# Side-chain swaps in a minibinder against ribosome-binding factor A

The target is ribosome-binding factor A from Bacteria candidate phyla.

Target sequence: MATNRIKQINALLQSQLSRLLLKELDFKEGIIATVIKVDTTKDLSICRVFLSVMPEKETRETLKFLRRNVVSLQMALNKKVFLRKTPKLVFLPYQETEEIRVEKLLEEL

Starting binder: MSAEEEVKKIEKRIIKELPKMKNPKIRKFLIIFLITMQNVNLDAPDFIKIGRKIIKFIKKAEKEEKKEQ

Structure prediction before any mutation:
Amino acid sequence: MATNRIKQINALLQSQLSRLLLKELDFKEGIIATVIKVDTTKDLSICRVFLSVMPEKETRETLKFLRRNVVSLQMALNKKVFLRKTPKLVFLPYQETEEIRVEKLLEEL
Amino acid sequence: MSAEEEVKKIEKRIIKELPKMKNPKIRKFLIIFLITMQNVNLDAPDFIKIGRKIIKFIKKAEKEEKKEQ
């Protein structure tokens, strides 16, 4: 089903992007960042990557750093995924208004 | 000490520090970060490298909390 396929693609992209950010990037000292969710268009043209950054005051600069490195990240992502095409990555700040999910994630611990 | 033992020490250290963090936003972030590290199946060297960065972040955040007292 189309909805189930997009969910599977989002899970794959989130896992691979999380791994790439953890392994391949040297963020400025004292900054850590994690992928909260991704949202990929059905035609696979765009993947919106929602990030949380600590300290929060460093969010804007961290997003600028990711955007400057996006070509390297897309090349690395291409090597890890078998998709008809690899979507363009758009890095966005995660908005706290989304109610989640920390309590739900704690159940997975 | 083996790499697997070091991974466990790092995990225990991070989990032990979580309730000590006074800022709930930082605590939620660290919980999400640790779950992410577990879910992406890092090998031991990568886990240790990243875990040490988290411990360093925690030490800095604790120092800043003490200054506010």
């Amino acid at each position: 089903m189309a909805t189930n396929r997009i969910k599977q693609i989002n899970a794959l992209l989130q896992s691979q992007l999380s791994r790439l950010l953890l392994k391949e990037l040297d963020f400025k000292e004292g900054i850590i960042a994690t992928v909260i969710k991704v949202d990929t268009t059905k035609d696979l043209s765009i993947c919106r990557v929602f990030l949380s950054v600590m300290p929060e005051k460093e969010t804007r600069e961290t997003l600028k750093f990711l955007r400057r490195n996006v070509v390297s990240l897309q090349m690395a992502l291409n090597k890890k995924v078998f998709l008809r095409k690899t979507p363009k990555l758009v890095f966005l700040p995660y908005q706290e208004t989304e109610e989640i999910r920390v309590e739900k994630l704690l159940e997975e611990l | 000490m083996s790499a697997e033992e070091e991974v466990k020490k790092i995990e225990k250290r991070i989990i032990k520090e979580l309730p000590k963090m006074k800022n709930p936003k930082i605590r939620k972030f660290l919980i999400i970060f640790l779950i992410t590290m577990q879910n992406v199946n890092l090998d031991a060297p990568d886990f240790i490298k990243i875990g040490r960065k988290i411990i360093k972040f925690i030490k800095k955040a604790e120092k800043e909390e003490k200054k506010e007292q």

All structures and binding effects here are computed rather than measured, and may be mistaken.

## Around target Met54 and the nearby glutamates

Step 1 changes phenylalanine 57 to leucine in binder helix 3, and the modelled interface deteriorates. Leucine reaches the same target residues as the ring, Ile32 and Met54, while binder Phe29 loses touch with target Ala33. These small shifts do not clearly explain the result, and the starting binder remains the best design so far.

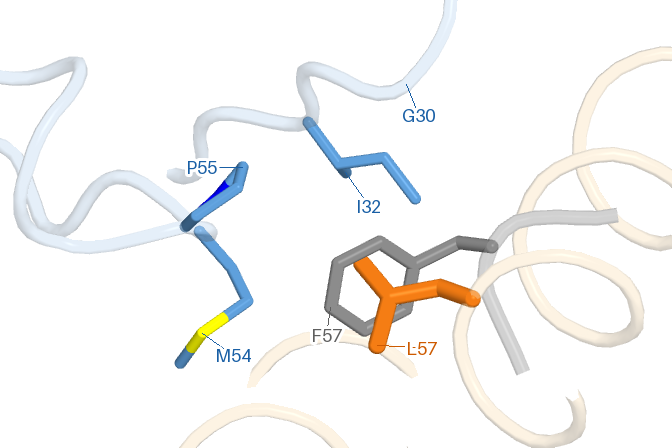
Phenylalanine 57 to leucine near target Ile32 and Met54, with the old side chain gray, the new one orange and target residues blue. Only one of the repeated predictions is pictured each time, with dashes for its possible hydrogen bonds; the text counts only contacts that most of the models share.

Step 2, phenylalanine 29 to methionine in binder helix 2, is predicted to impair binding. The ring lies across target Ile32, Ala33, Thr34, Ser52, Val53 and Met54, whereas methionine retains only Met54. A flexible chain probably cannot cover this strand surface as a broad, flat ring does, and Phe29 stays.

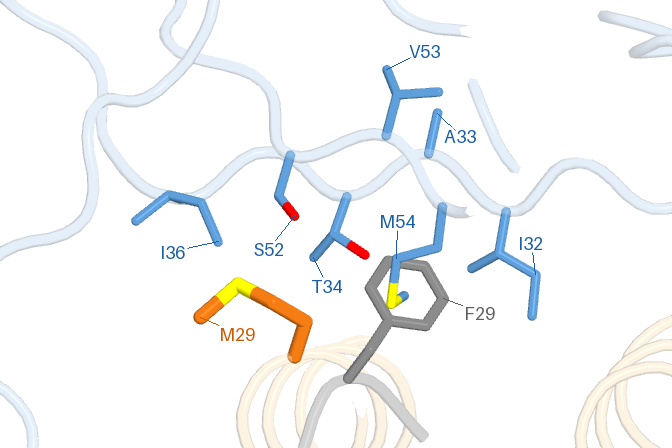
Phenylalanine 29 to methionine, with target Ile32, Thr34, Ser52 and Met54.

In step 3, phenylalanine 29 to glutamate is inferior by the score and is dropped. Glutamate hydrogen-bonds to target Ser52 and touches Met54 but gives up the ring's other contacts. The bond seems poor compensation for lost packing and a charge placed on a largely nonpolar patch.

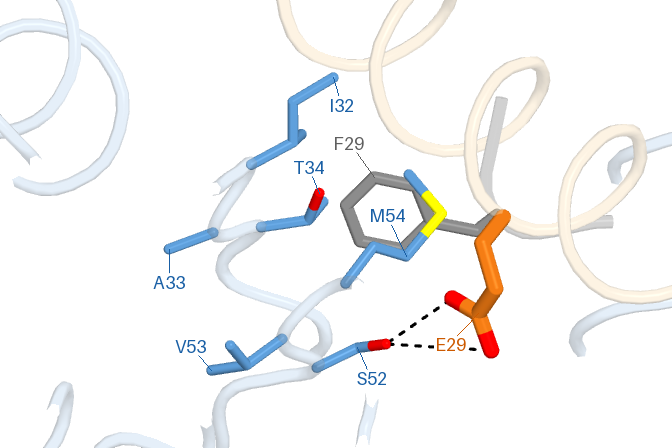
Phenylalanine 29 to glutamate, with target Ile32, Ser52 and Met54.

Step 4 swaps lysine 56 to arginine in binder helix 3, and predicted binding is essentially unchanged. Both positive side chains form a salt bridge with target Glu29, so they appear interchangeable here. Lysine is retained.

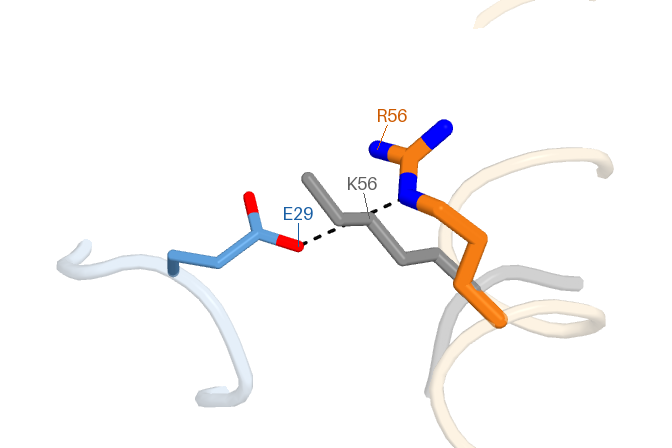
Lysine 56 to arginine beside target Glu29.

With lysine 25 to glutamine in binder helix 2, step 5 reduces predicted binding. Lysine forms a salt bridge with target Glu56, but neutral glutamine only grazes Glu56 and Met54. Binder Asn41 also loses its backbone hydrogen bond to target Arg19. The missing charge is a plausible cause, and the swap is discarded.

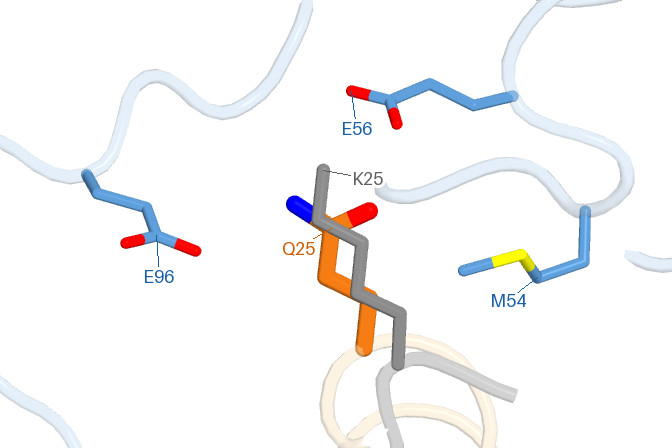
Lysine 25 to glutamine near target Met54, Glu56 and Glu96.

## The binder loop at target Arg19

Step 6 changes asparagine 41 to glycine, in the loop between binder helices 2 and 3, and the modelled interface improves. The hydrogen bond to target Arg19 involves the backbone and survives removal of the side chain, while binder Ile54 gains contact with target Ile32. Glycine allows backbone angles that other residues find costly, which may help the loop settle. This variant becomes the best design so far.

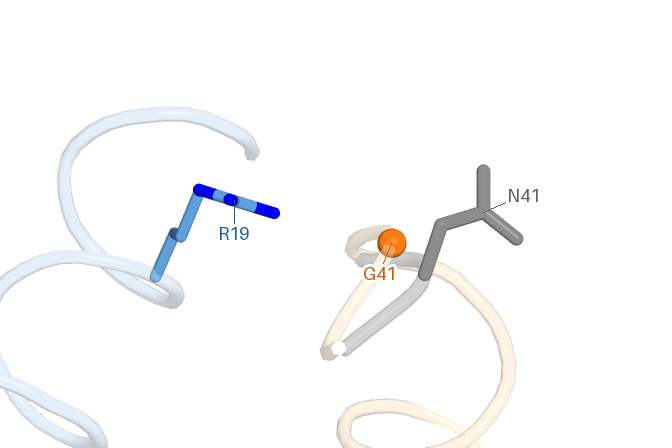
Asparagine 41 to glycine beside target Arg19.

In step 7, valine 40 to tyrosine in the same loop is far inferior by the score. Valine nestles against target Ser15 and Arg19, but with tyrosine no reliable bound arrangement emerges. The ring may be too large for this spot against the target helix, although there are no dependable contacts to confirm that. Val40 stays.

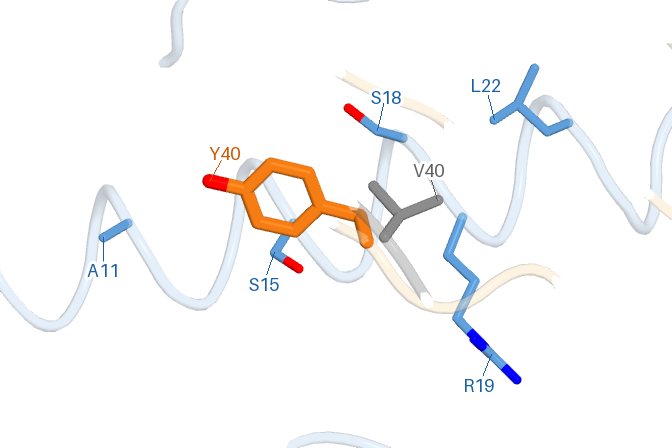
Valine 40 to tyrosine, laid onto the earlier design's pose, with target Ser15, Ser18, Arg19 and Leu22.

## Binder helix 2 and its flanking contacts

Step 8 combines phenylalanine 29 to tyrosine with phenylalanine 33 to tyrosine, and predicted binding is sharply reduced. Phe29 covers the target's strands, and Phe33 rests on target Leu22, Ala33 and Thr34. The double variant cannot be placed on the target with confidence. An added hydroxyl could crowd either site, but neither swap can be singled out, and both are dropped.

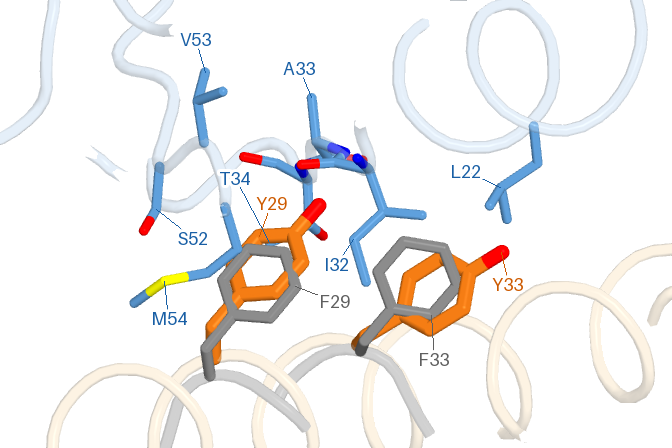
Phenylalanines 29 and 33 to tyrosine, laid onto the earlier design's pose, with target Leu22, Ile32, Thr34 and Met54.

In step 9, phenylalanine 33 to histidine is predicted to improve binding. Histidine gives up target Leu22 and Ala33, leans on target Ile32 and forms a hydrogen bond with Thr34. Binder Ile15 also reaches target Leu109. A compact ring with polar atoms appears to suit a site that offers both a nonpolar side chain and a hydrogen-bond partner. His33 joins Gly41 in the best design so far.

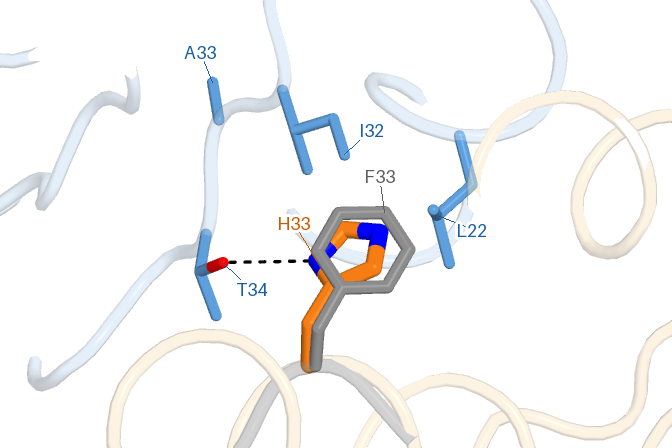
Phenylalanine 33 to histidine, with the old binder laid onto the new pose beside target Leu22, Ile32, Ala33 and Thr34.

Step 10 pairs leucine 34 to histidine in binder helix 2 with aspartate 46 to serine in helix 3, and the modelled interface deteriorates. His34 fails to keep leucine's contact with target Leu109, which binder Ile15 and Ile35 also lose. Ser46 still touches target Lys23 but cannot form aspartate's salt bridge. New bridges, from binder Asp43 to target Lys23 and binder Lys49 to target Asp26, apparently do not compensate. Either swap could be responsible, and neither is kept.

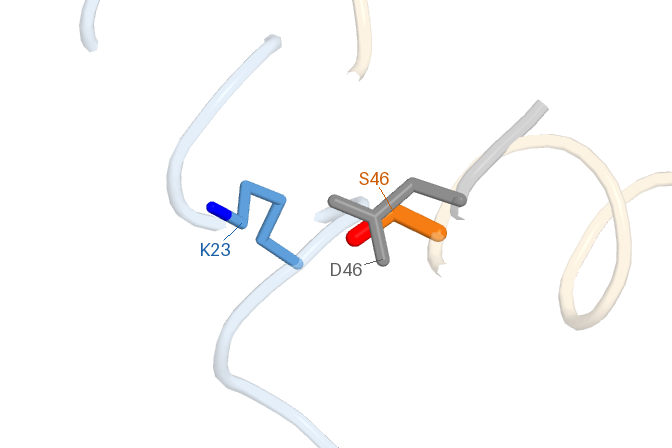
Aspartate 46 to serine beside target Lys23.

Step 11, lysine 25 to leucine, is predicted to impair binding severely. Lysine lies against target Met54 and pairs with Glu56, while leucine merely brushes Met54 and Ile100. Binder Ile15, Lys28 and Ile31 also lose contacts with target Leu109, Ile100 and Leu105, respectively. A shorter, uncharged side chain seems unable to hold this end of the helix in place, so lysine stays.

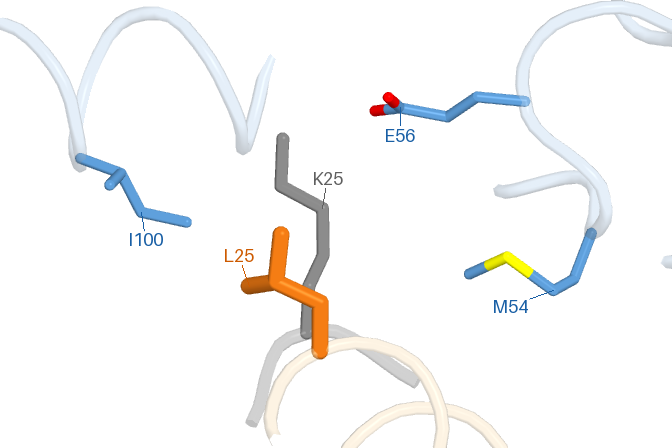
Lysine 25 to leucine near target Met54, Glu56 and Ile100.

## The target's helical surfaces

Step 12 swaps valine 40 to glutamate, and the modelled interface deteriorates greatly. Glutamate keeps valine's contacts with target Ser15 and Arg19, extends to Ser18 and Leu22, and hydrogen-bonds to Ser15. A backbone hydrogen bond to Arg19 appears at binder position 40 as the one at Gly41 disappears. The contacts alone do not explain so large a drop, but together with step 7 it suggests that this site prefers a small nonpolar residue. Valine is retained.

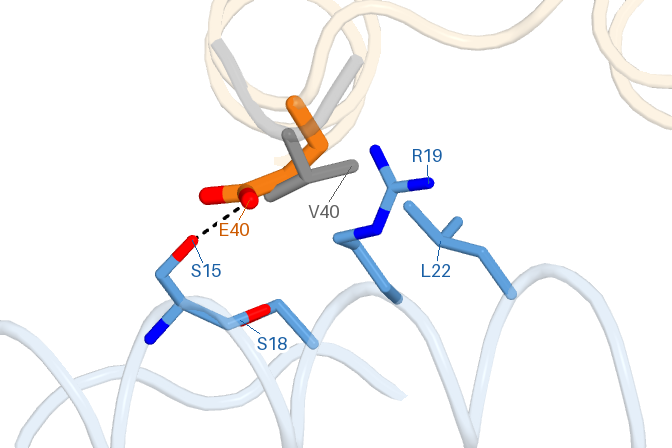
Valine 40 to glutamate, with target Ser15, Ser18, Arg19 and Leu22.

Step 13 changes arginine 27 to lysine in binder helix 2, leaving predicted binding about level. Arginine has no stable partner on the target, while lysine touches Val102. Binder Lys28 and Ile31 gain contacts with target Leu105 and Leu109, respectively. The extra contacts bring no clear benefit, and Arg27 stays.

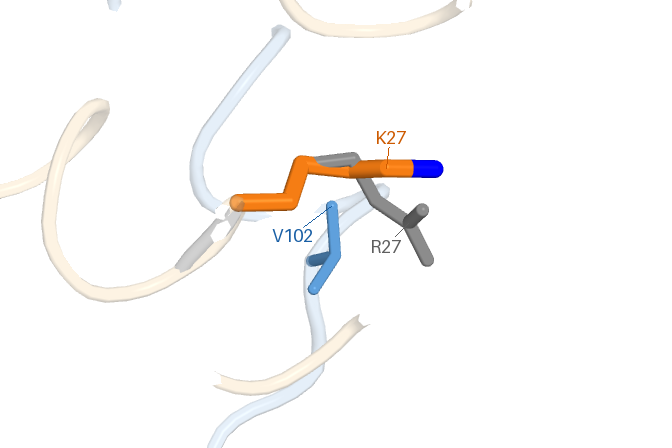
Arginine 27 to lysine near target Val102.

## The target's strands and adjoining helices

In step 14, lysine 25 to tyrosine is inferior by the score and is set aside. The ring makes only glancing contact with target Met54, the salt bridge to Glu56 is gone, and binder Ile15, Lys28 and Ile31 lose the same contacts as in step 11. Polar, aliphatic and aromatic replacements all fall short, which points to lysine's combination of reach and positive charge.

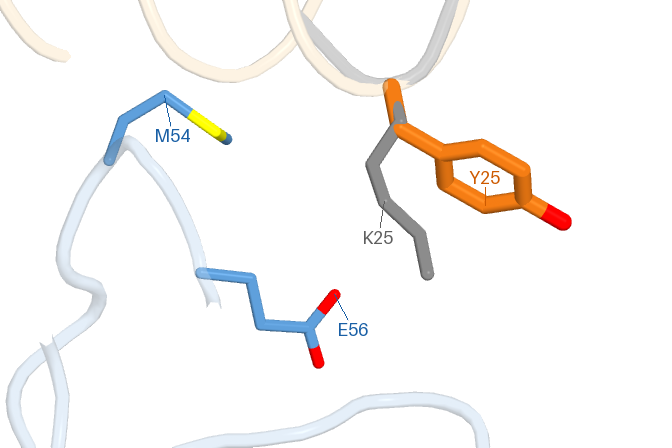
Lysine 25 to tyrosine near target Met54 and Glu56.

Step 15, phenylalanine 57 to valine, makes little difference to predicted binding. Valine keeps target Ile32 and Met54 and trades Pro55 for Gly30, while binder Leu30 gains contact with Met54. The salt bridges from binder Lys25 and Lys56 both disappear, so Lys25's value may not rest on its bridge alone. It is unclear why valine is tolerated when leucine, in the starting binder, is not. Phe57 is retained.

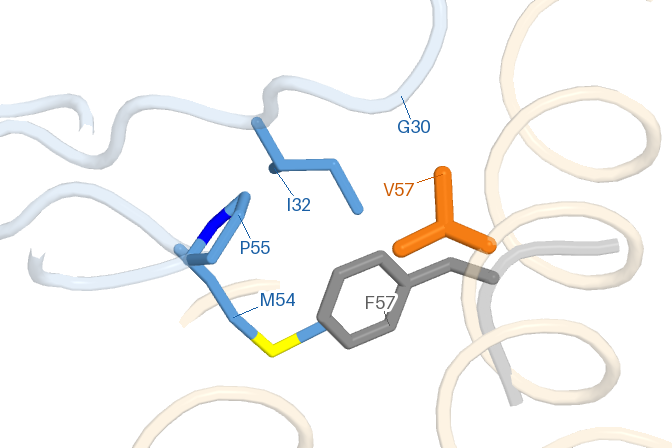
Phenylalanine 57 to valine, with target Gly30, Ile32, Met54 and Pro55.

Step 16 repeats phenylalanine 29 to glutamate, now alongside His33 and Gly41, and predicted binding is greatly reduced. Glutamate again hydrogen-bonds to target Ser52 and touches Met54, but loses Ile32, Thr34 and Val53. Binder Ile26 also parts from target Met54, and binder Ile32 from target Leu105. The ring's broad packing appears important in both backgrounds, and it stays.

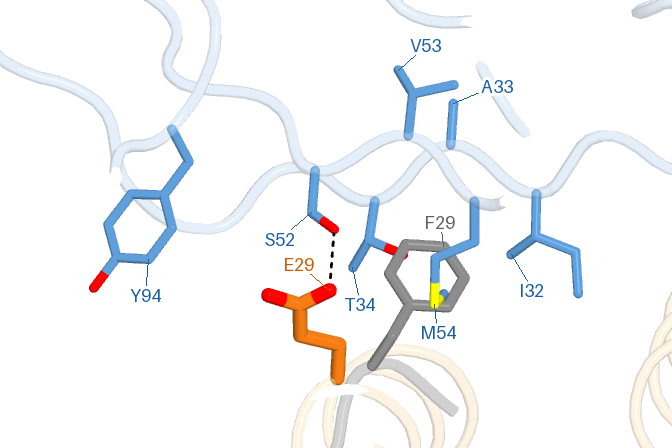
Phenylalanine 29 to glutamate, with target Ile32, Thr34, Ser52, Val53 and Met54.

Step 17 combines lysine 28 to aspartate in binder helix 2 with leucine 42 to tyrosine in the loop, and the result is far inferior by the score. Lys28 forms a salt bridge with target Glu96 and touches Ile100 and Val102. Aspartate keeps only Val102 and may be repelled by Glu96. Leu42 lies on target Leu22 and Lys23, whereas tyrosine leaves Lys23, touches Ser18, Arg19 and Leu22, and hydrogen-bonds to the Ser18 backbone. The charge reversal and the bulkier ring could each contribute, and both are discarded.

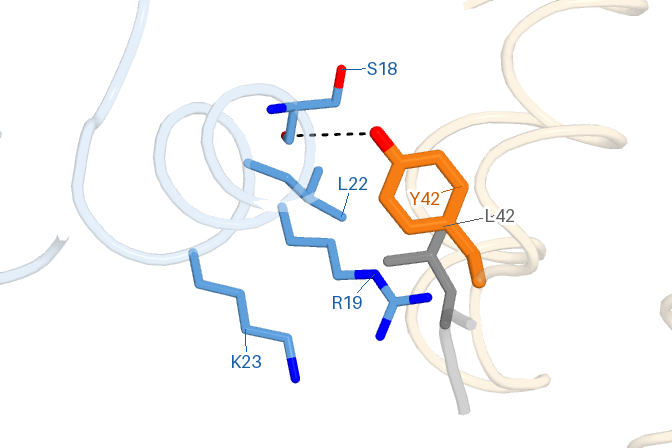
Leucine 42 to tyrosine, with target Ser18, Arg19, Leu22 and Lys23.

Step 18 pairs glutamine 38 to lysine in binder helix 2 with isoleucine 54 to phenylalanine in helix 3, and the modelled interface improves. Gln38 and Ile54 only skim target Leu109 and Ile32, respectively. Lysine's long aliphatic stem and the phenyl ring now settle against those same residues, although binder Ile31 loses target Leu105. Fuller packing at either site may account for the gain, and both swaps are carried forward.

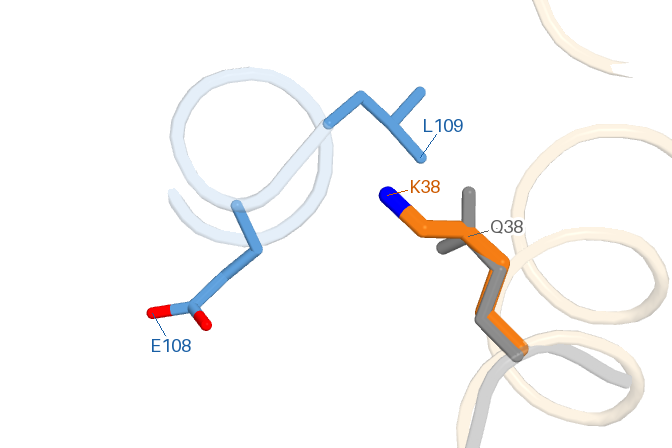
Glutamine 38 to lysine near target Glu108 and Leu109.

## The complete interface

The best design overall carries His33, Lys38, Gly41 and Phe54. It is far superior to the starting binder by the score, and its interface is predicted with confidence.

Final binder: MSAEEEVKKIEKRIIKELPKMKNPKIRKFLIIHLITMKNVGLDAPDFIKIGRKFIKFIKKAEKEEKKEQ

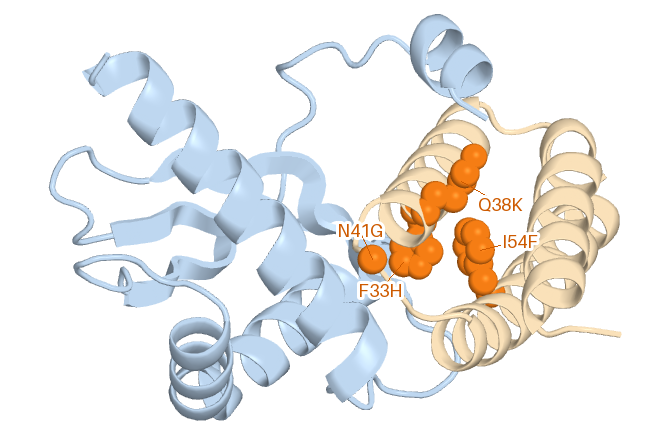
The whole final complex, with the target pale blue, the binder pale orange and side chains that differ from the start as orange spheres.

The predictions favor broad nonpolar coverage of the target's strands around Ile32 and Met54. Phenylalanine at binder position 29 is central, with a small hydrogen-bonding ring at 33 to meet target Thr34. Phe54 and Phe57 add packing, although the gain from Phe54 is not separated from that of Lys38, and valine can serve at 57.

On the target's helices, the favored design covers Leu105, Leu106 and Leu109 with binder Ile15, Ile31, Leu34, Ile35 and Lys38, and covers Leu22 with Met37 and Ile50. Its loop meets target Arg19 through the backbone, with compact valine at 40 and glycine at 41. Around these patches, the models favor lysine at binder position 25, facing target Glu56. They also retain Lys28 near target Ile100 and Asp46 against target Lys23, though these two are tested only in paired swaps.

The predictions argue against methionine or glutamate at binder position 29, uncharged residues at 25, bulk or negative charge at 40, leucine at 57, and tyrosines at 29 and 33 together. Extra hydrogen bonds or contacts do not by themselves improve predicted binding, especially when they displace existing nonpolar packing.